# Minibinder against a Veillonella DUF4367 domain-containing protein

The target is a DUF4367 domain-containing protein from Veillonella, and the binder is a 64-residue helical minibinder. Structures and outcomes here are all computed, not measured: each effect is read from a predicted complex and judged at its interface.

Target sequence: MDIIRVELEEKYIADAEPREECIAFSVYIKSGDFSGRGTFVYTVNEFRELISQLKLIYITLDGEVRIAYDDSDDYVHIICNSYGHIKVEAQLGGSWRDNWVKLLLNTDQTVLNDVIQQCNSILKK

Starting binder sequence: VSDLDEHVERFAALTGLDDREIVRQYLAYYFSTGRLRNDAEARAYLDRIETYPAFRDRVRRRLA

The predicted pose of the binder on its target:
Amino acid sequence: MDIIRVELEEKYIADAEPREECIAFSVYIKSGDFSGRGTFVYTVNEFRELISQLKLIYITLDGEVRIAYDDSDDYVHIICNSYGHIKVEAQLGGSWRDNWVKLLLNTDQTVLNDVIQQCNSILKK
Amino acid sequence: VSDLDEHVERFAALTGLDDREIVRQYLAYYFSTGRLRNDAEARAYLDRIETYPAFRDRVRRRLA
Repeated sequence: MDIIRVELEEKYIADAEPREECIAFSVYIKSGDFSGRGTFVYTVNEFRELISQLKLIYITLDGEVRIAYDDSDDYVHIICNSYGHIKVEAQLGGSWRDNWVKLLLNTDQTVLNDVIQQCNSILKK
Repeated sequence: VSDLDEHVERFAALTGLDDREIVRQYLAYYFSTGRLRNDAEARAYLDRIETYPAFRDRVRRRLA
């Protein structure tokens, strides 16, 4: 069974200017017997934008969004291809010259809605 | 990737890293995982390294 989970790891205020509130969150993906977890850090505003992009894909059945940040090799790329078919491509747990996993899954709007709801929950915490 | 040598040279020049083979392995890794999907994304990545000294320093440390 294929799973995408988004979980809050920490909220904190950045040390560097501008001192924005930040969300450290993880993405866990399981596809068959393969799974991985990556950690990402966004400002609250970037995280709200991520949610908006996911909702737009959900409503329009079109578009793509990429979860990534500069301090990590990891990424999650979510692409909606038409008729509600969603492709997810990810590298998780990535560390140059160490262990990492590449994951591909084909899913639908149900999983996307779950991701959106999990992200909304993180904002409320 | 047909432009990989070009990216390796630019990466090395921007970061001051002398070891072309390490730089090549790192960029090949990013292409193989899909972190960089094509030459345009590689150029954008290198543009960010050129633009942001803090990012450049972190990349340099990662490969040191």

The starting design lays helix 2, the loop after it and parts of helices 3 and 4 over a target surface with two characters. One part is aromatic, with Trp96 and Trp100. The other is an acidic loop, Asp70 to Asp74. On the binder, Gln25, Tyr26 and Leu63 rest on target Trp96, while Tyr29 reaches Asp73, Gln91 and both tryptophans. Arg48, Arg58 and Arg62 form salt bridges with target Asp70, Asp71 and Asp73. In the loop, binder Arg37 pairs with target Glu64. This design is the first reference.

## 1. Positions 26 and 35

This design has two mutations: phenylalanine in place of Tyr26 and tryptophan in place of Arg35. Tyr26 packs on target Trp96. Arg35, in the loop after helix 2, packs on target Tyr75, and its side chain hydrogen-bonds to the backbone of Tyr69, Ser72 and Asp73.

The pair is predicted to improve binding by a large margin and becomes the reference. Phe26 stays on Trp96. Trp35 packs on Asp70, Asp73 and Tyr75, and its side chain bonds to the backbone of Ser72 and Asp74. The broad aromatic ring probably covers more of this loop than arginine did, though the two mutations are not separated.

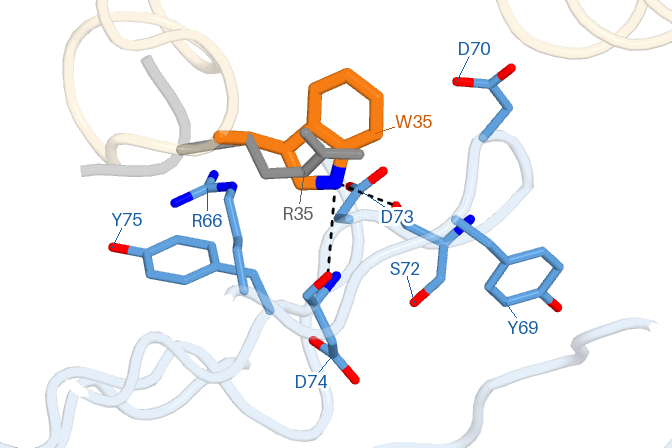
Tryptophan in place of binder Arg35, with the old side chain in gray, the new one in orange and target residues including Asp70, Ser72, Asp73 and Tyr75 in blue. Each close-up shows one of several predicted models, with close polar atoms joined by dashes; the description keeps to bonds found in a majority of the models.

## 2. Positions 25 and 26

Leucine in place of Gln25 is combined with glycine in place of Phe26, side by side on helix 2. In the reference, Phe26 packs on target Trp96 and Gln25 only grazes it.

Binding is predicted to be severely impaired, and the reference stays. The model finds no reliable placement for this binder, so its new contacts cannot be read. Glycine has no side chain to cover Trp96, which may be part of the cause.

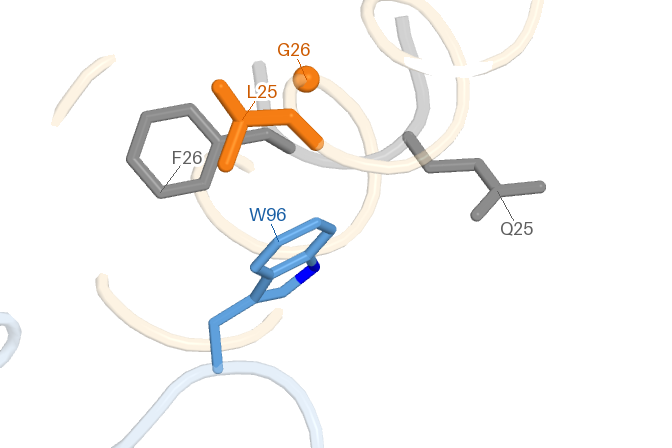
Leucine in place of Gln25 and glycine in place of Phe26, laid onto the earlier design's pose beside target Trp96.

## 3. Positions 48 and 63

Here glutamine takes the place of Arg48 on helix 3, and tryptophan the place of Leu63 on helix 4. Arg48 packs on target Asp70 and forms a salt bridge with it; Leu63 packs on target Trp96.

The design is predicted to impair binding severely, leaving the reference unchanged. Again the predicted placement is unreliable. Neutral glutamine cannot replace the salt bridge to Asp70, a likely cost, but the larger side chain at 63 could matter as well.

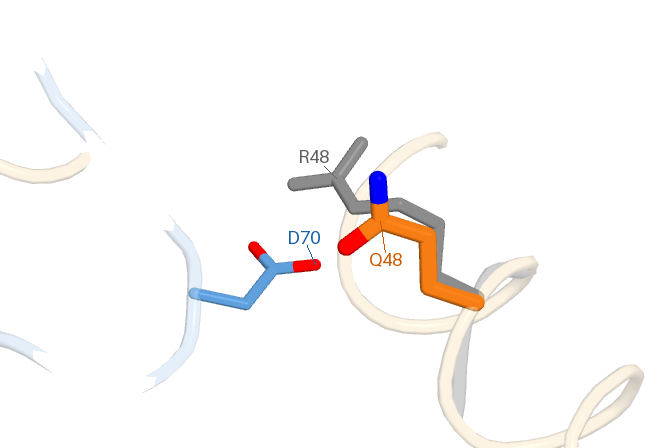
Glutamine in place of Arg48, laid onto the earlier design's pose near target Asp70.

## 4. Positions 22, 29 and 55

Three mutations come together: valine in place of Ile22, phenylalanine in place of Tyr29 and leucine in place of Phe55. Ile22 packs on target Trp96. Tyr29 packs on Asp73, Trp96 and Trp100 and hydrogen-bonds to Asp73 and Gln91. Phe55, on helix 4, packs on Asp70.

Predicted binding is severely impaired, and the reference holds. No dependable pose emerges. All three replacements remain hydrophobic, and the contacts do not show which one, or which combination, is at fault.

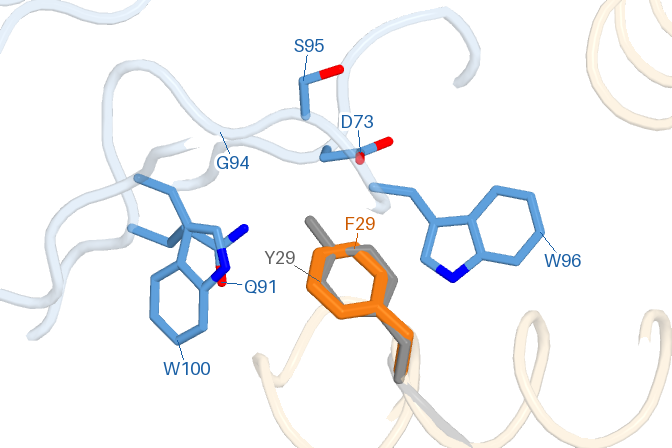
Phenylalanine in place of Tyr29, laid onto the earlier design's pose among target residues including Asp73, Gln91, Trp96 and Trp100.

## 5. Positions 29, 48 and 62

This design puts lysine in place of Tyr29, Arg48 and Arg62. Tyr29 has the contacts just described, while the two arginines form salt bridges with target Asp70 and Asp73 respectively.

It is predicted to impair binding severely, so the reference stays, and the model does not settle on a placement. Lysine keeps the positive charge at 48 and 62 but removes the aromatic ring at 29, which makes position 29 a reasonable suspect, not a proven one.

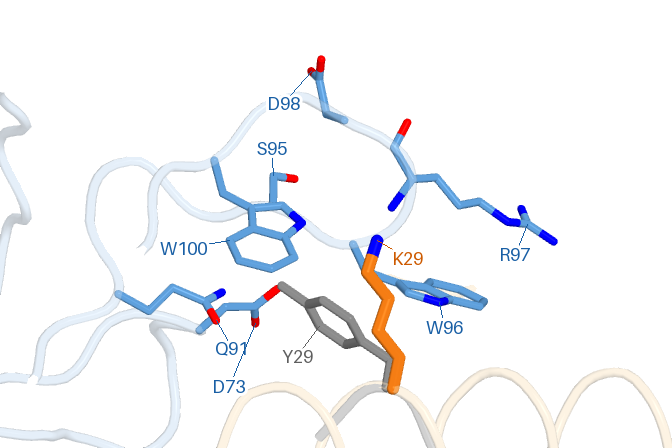
Lysine in place of Tyr29, laid onto the earlier design's pose near target residues including Asp73, Gln91, Trp96 and Trp100.

## 6. Positions 55 and 63

On helix 4, leucine replaces Phe55 and phenylalanine replaces Leu63. Phe55 lies against target Asp70, and Leu63 against target Trp96.

The double mutation is predicted to impair binding severely; the reference is kept. With no trustworthy pose and hydrophobic side chains before and after, the contacts do not explain the result.

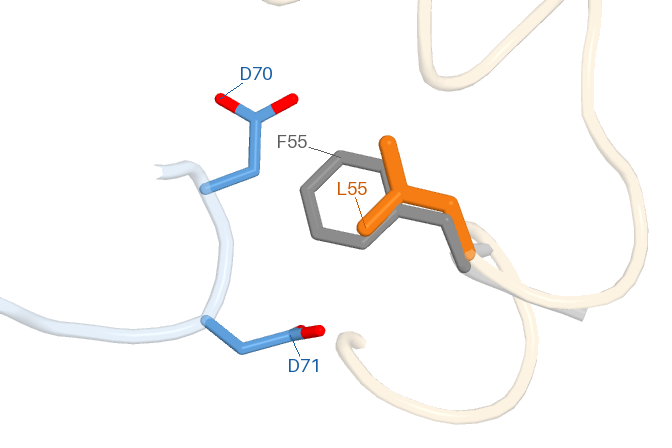
Leucine in place of Phe55, laid onto the earlier design's pose near target Asp70 and Asp71.

## 7. Positions 29, 30 and 36

Three mutations are made: phenylalanine in place of Tyr29, arginine in place of Tyr30 and phenylalanine in place of Leu36. Tyr29 contacts target Asp73, Gln91, Trp96 and Trp100. Tyr30 packs on Asp73 and hydrogen-bonds to it. Leu36, in the loop, has only marginal contact with Arg66.

Together they are predicted to improve binding clearly, and this design becomes the reference. Phe29 keeps its packing on Asp73 and both tryptophans, without the hydrogen bonds. Arg30 forms a salt bridge with Asp73, and its side chain bonds to the backbone of Asp70 and Ser72. Phe36 has no steady contact, while Trp35 now also packs on Ala68 and Tyr69. A positive charge at 30 plausibly suits the acidic loop, but the gain belongs to the set.

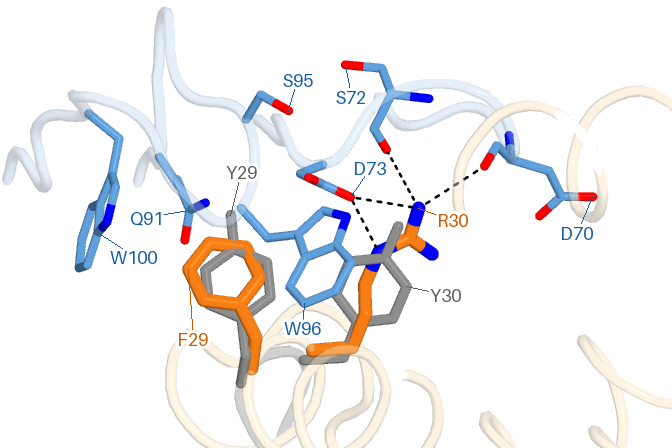
Phenylalanine in place of Tyr29 and arginine in place of Tyr30, near target residues including Asp70, Ser72, Asp73, Trp96 and Trp100.

## 8. Positions 26 and 35

Methionine in place of Phe26 joins histidine in place of Trp35. Phe26 packs on target Trp96. Trp35 packs on Ala68, Tyr69, Asp70, Asp73 and Tyr75, and its side chain bonds to the backbone of Ser72 and Asp74.

The prediction is severely impaired binding, and the reference remains. Met26 still rests on Trp96. His35 keeps Asp73 and Tyr75 but loses its packing on Ala68, Tyr69 and Asp70. Elsewhere, Arg62 gives up its salt bridge with Asp73. Histidine's smaller ring probably covers the loop less well.

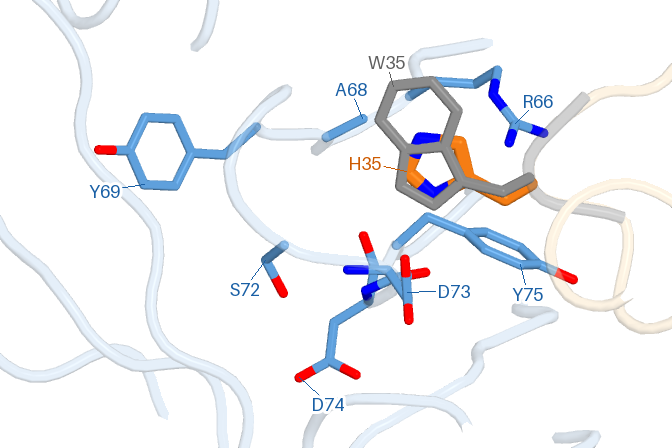
Histidine in place of Trp35, near target residues including Ala68, Tyr69, Asp73 and Tyr75.

## 9. Positions 33 and 55

Phenylalanine replaces Thr33 at the end of helix 2, and tyrosine replaces Phe55. Thr33 packs on target Gln91 and Trp100, hydrogen-bonds to Gln91 and makes a backbone hydrogen bond to Tyr75. Phe55 packs on Asp70 and Asp71.

This design is predicted to impair binding severely, and the reference stays. Phe33 keeps Trp100 and the backbone bond to Tyr75 but loses Gln91; Tyr55 keeps only Asp70. Phenylalanine has no hydroxyl group with which to restore the bond to Gln91, one likely contributor.

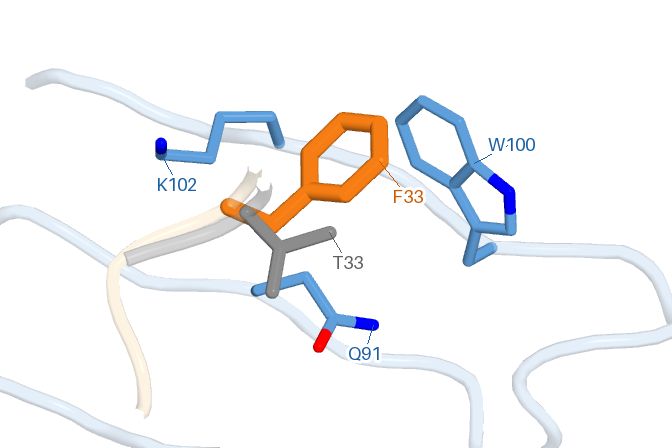
Phenylalanine in place of Thr33, near target Gln91, Trp100 and Lys102.

## 10. Positions 22 and 35

Arginine goes in at two places, replacing Ile22 and Trp35. Ile22 packs on target Trp96, while Trp35 spans the loop from Ala68 to Tyr75.

Binding is predicted to be severely impaired. The reference is unchanged, and the new pose is too uncertain to interpret. Losing the broad tryptophan ring is a plausible cost, but a charged side chain at 22 may add to it.

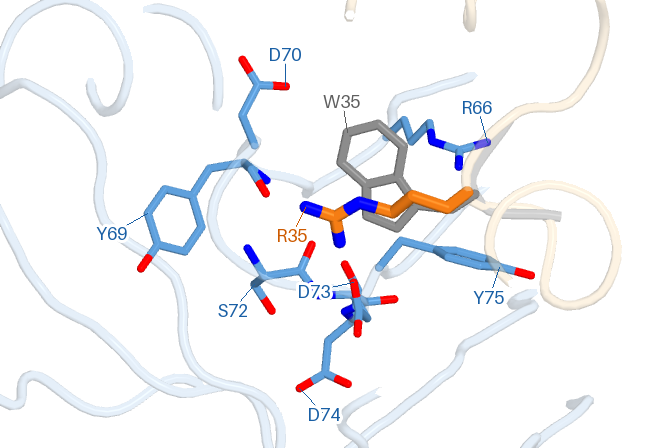
Arginine in place of Trp35, laid onto the earlier design's pose near target residues including Arg66, Asp70, Asp73 and Tyr75.

## 11. Positions 25, 35 and 45

The mutations are arginine in place of Gln25, arginine in place of Trp35 and tryptophan in place of Tyr45. In the reference, Gln25 hydrogen-bonds to target Arg97, Trp35 covers the acidic loop and Tyr45, on helix 3, packs on Asp70.

The trio is predicted to impair binding severely, and the reference stands. No clear pose results. Arginine at 25 would bring a positive charge towards Arg97, a possible repulsion, though the three effects cannot be separated.

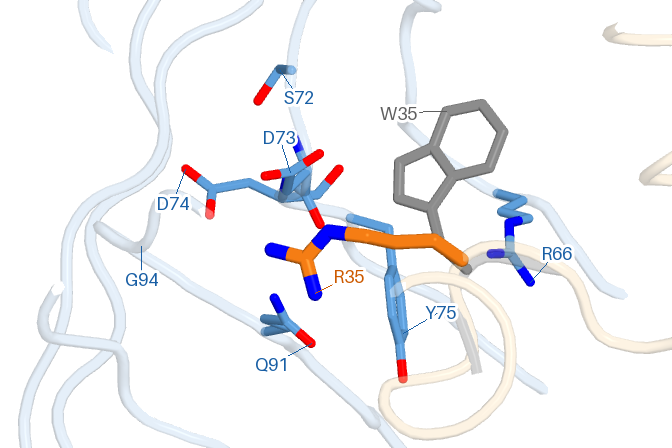
Arginine in place of Trp35, laid onto the earlier design's pose near target residues including Arg66, Ser72, Asp73 and Tyr75.

## 12. Positions 33 and 58

Tyrosine is placed at Thr33 and methionine at Arg58. Thr33 contacts target Tyr75, Gln91 and Trp100; Arg58, on helix 4, forms a salt bridge with Asp71.

Severely impaired binding is predicted, so the reference is retained. The placement is unreliable. Uncharged methionine cannot keep the salt bridge to Asp71, a likely loss, while tyrosine is also much larger than threonine.

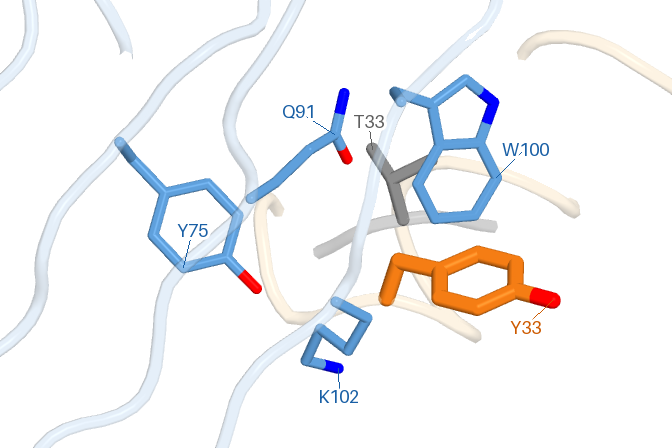
Tyrosine in place of Thr33, near target Tyr75, Gln91, Trp100 and Lys102.

## 13. Positions 37 and 48

Histidine replaces Arg37, and tyrosine replaces Arg48. Arg37 forms a salt bridge with target Glu64 while lying close to the like-charged Arg66. Arg48 forms one with Asp70.

The design is predicted to impair binding severely and does not displace the reference. Its pose is unresolved. Both mutations weaken or remove a positive charge facing an acidic residue, which probably hurts.

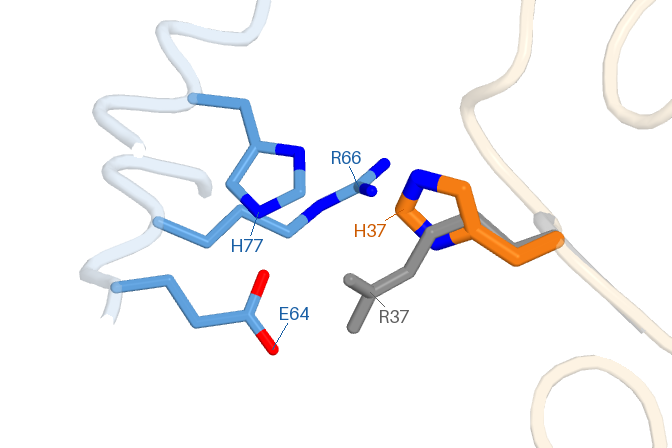
Histidine in place of Arg37, laid onto the earlier design's pose near target Glu64, Arg66 and His77.

## 14. Positions 2 and 55

Proline takes the place of Ser2, near the start of the chain, and leucine that of Phe55. Ser2 has no steady contact with the target; Phe55 packs on target Asp70 and Asp71.

Binding is predicted to improve clearly, and this design becomes the reference. Pro2 also makes no steady contact. Leu55 keeps Asp70 but loses Asp71, and Arg30 no longer packs on Asp73. The contacts shrink slightly, so they do not explain the gain.

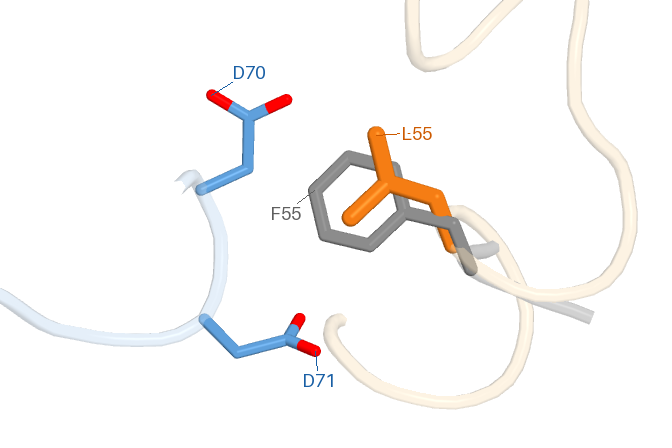
Leucine in place of Phe55, near target Asp70 and Asp71.

## 15. Positions 29 and 58

Asparagine replaces Phe29, and lysine replaces Arg58. Phe29 packs on target Asp73, Trp96 and Trp100. Arg58 packs on Asp71 and forms a salt bridge with it.

The pair is predicted to impair binding clearly, so the reference stays. Lys58 keeps both contacts with Asp71, but Asn29 retains only Trp96. Losing the aromatic ring at 29 is the likelier cause.

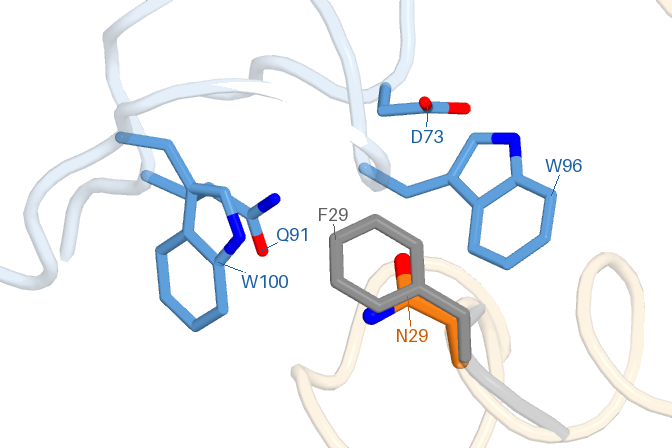
Asparagine in place of Phe29, near target Asp73, Gln91, Trp96 and Trp100.

## 16. Positions 30 and 62

Tyrosine returns at Arg30, and serine replaces Arg62. Both arginines form salt bridges with target Asp73; the side chain of Arg30 also bonds to the backbone of Asp70 and Ser72.

Predicted binding is severely impaired, and the reference holds. The model gives no firm placement. Removing two positive charges beside Asp73 is a plausible reason, with the shares unknown.

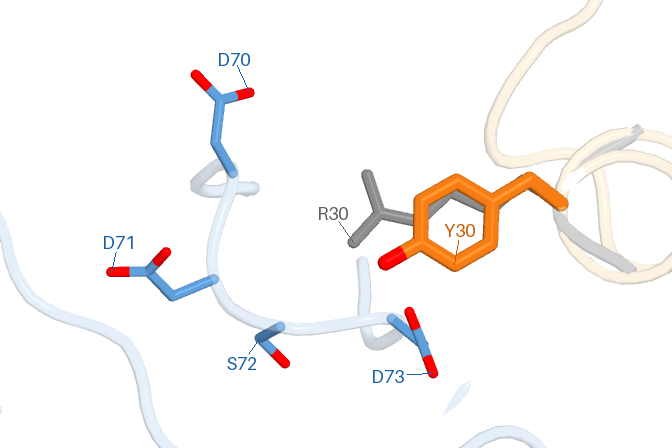
Tyrosine in place of Arg30, laid onto the earlier design's pose near target Asp70, Asp71, Ser72 and Asp73.

## 17. Positions 29 and 35

Two starting residues return: tyrosine in place of Phe29 and arginine in place of Trp35. Phe29 packs on target Asp73, Trp96 and Trp100, and Trp35 spreads over Ala68, Tyr69, Asp70, Asp73 and Tyr75.

Together they are predicted to impair binding severely, leaving the reference in place. The pose is lost. Arginine lacks tryptophan's broad aromatic surface, a probable cost, though the return of tyrosine may contribute.

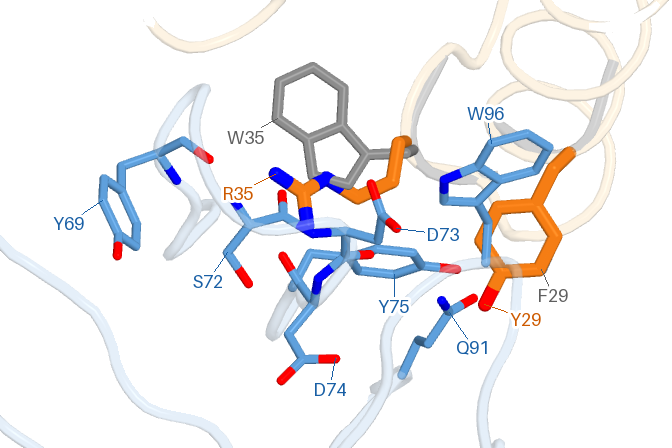
Arginine in place of Trp35 and tyrosine in place of Phe29, laid onto the earlier design's pose near target residues including Asp73, Tyr75, Gln91 and Trp96.

## The best design and what the target wants

The best design is the one from section 14, predicted to bind far better than the start. It carries Pro2, Phe26, Phe29, Arg30, Trp35, Phe36 and Leu55.

Final binder sequence: VPDLDEHVERFAALTGLDDREIVRQFLAFRFSTGWFRNDAEARAYLDRIETYPALRDRVRRRLA

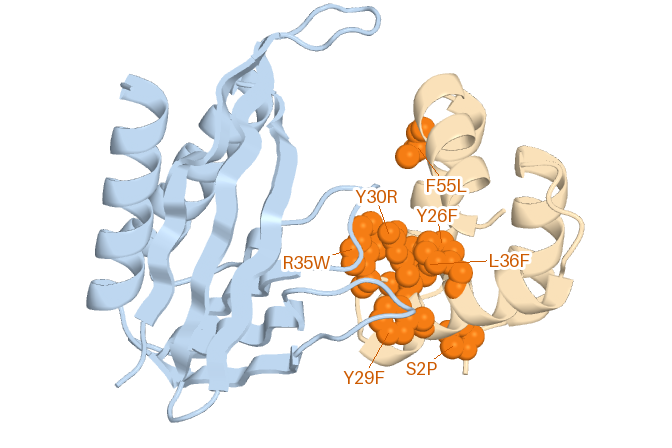
The whole final complex, with the target in pale blue, the binder in pale orange and the side chains that differ from the start as orange spheres.

The predictions favor a binder that pairs aromatic cover with positive charge. Position 35 gives the most consistent signal: tryptophan arrives with a large gain, and every design replacing it with histidine or arginine fares far worse, always alongside another mutation. A broad aromatic side chain there suits the loop from Ala68 to Tyr75.

Position 29 favors an aromatic residue against Trp96 and Trp100. Phenylalanine sits in the best design, although it also appears in one failed combination; lysine and asparagine occur only in worse ones. Around it, Ile22, Phe26 and Leu63 supply hydrophobic contact with Trp96, and none of their replacements helps in the combinations tried.

Facing the acidic loop, arginine at 30, 48, 58 and 62 supplies matching charge, as Arg37 does for Glu64. Designs that neutralize these positions do worse, but never through a single isolated mutation. Lysine at 58 preserves the contacts, so charge may matter more there than the exact side chain. Thr33 is best left small and polar, since both larger aromatic replacements come with severe losses.

Position 55 calls for caution: leucine appears in two failed combinations and in the best design, so its effect seems to depend on its companions. What to avoid, then, is losing the broad ring at 35, the aromatic at 29 or the positive charges facing the aspartates.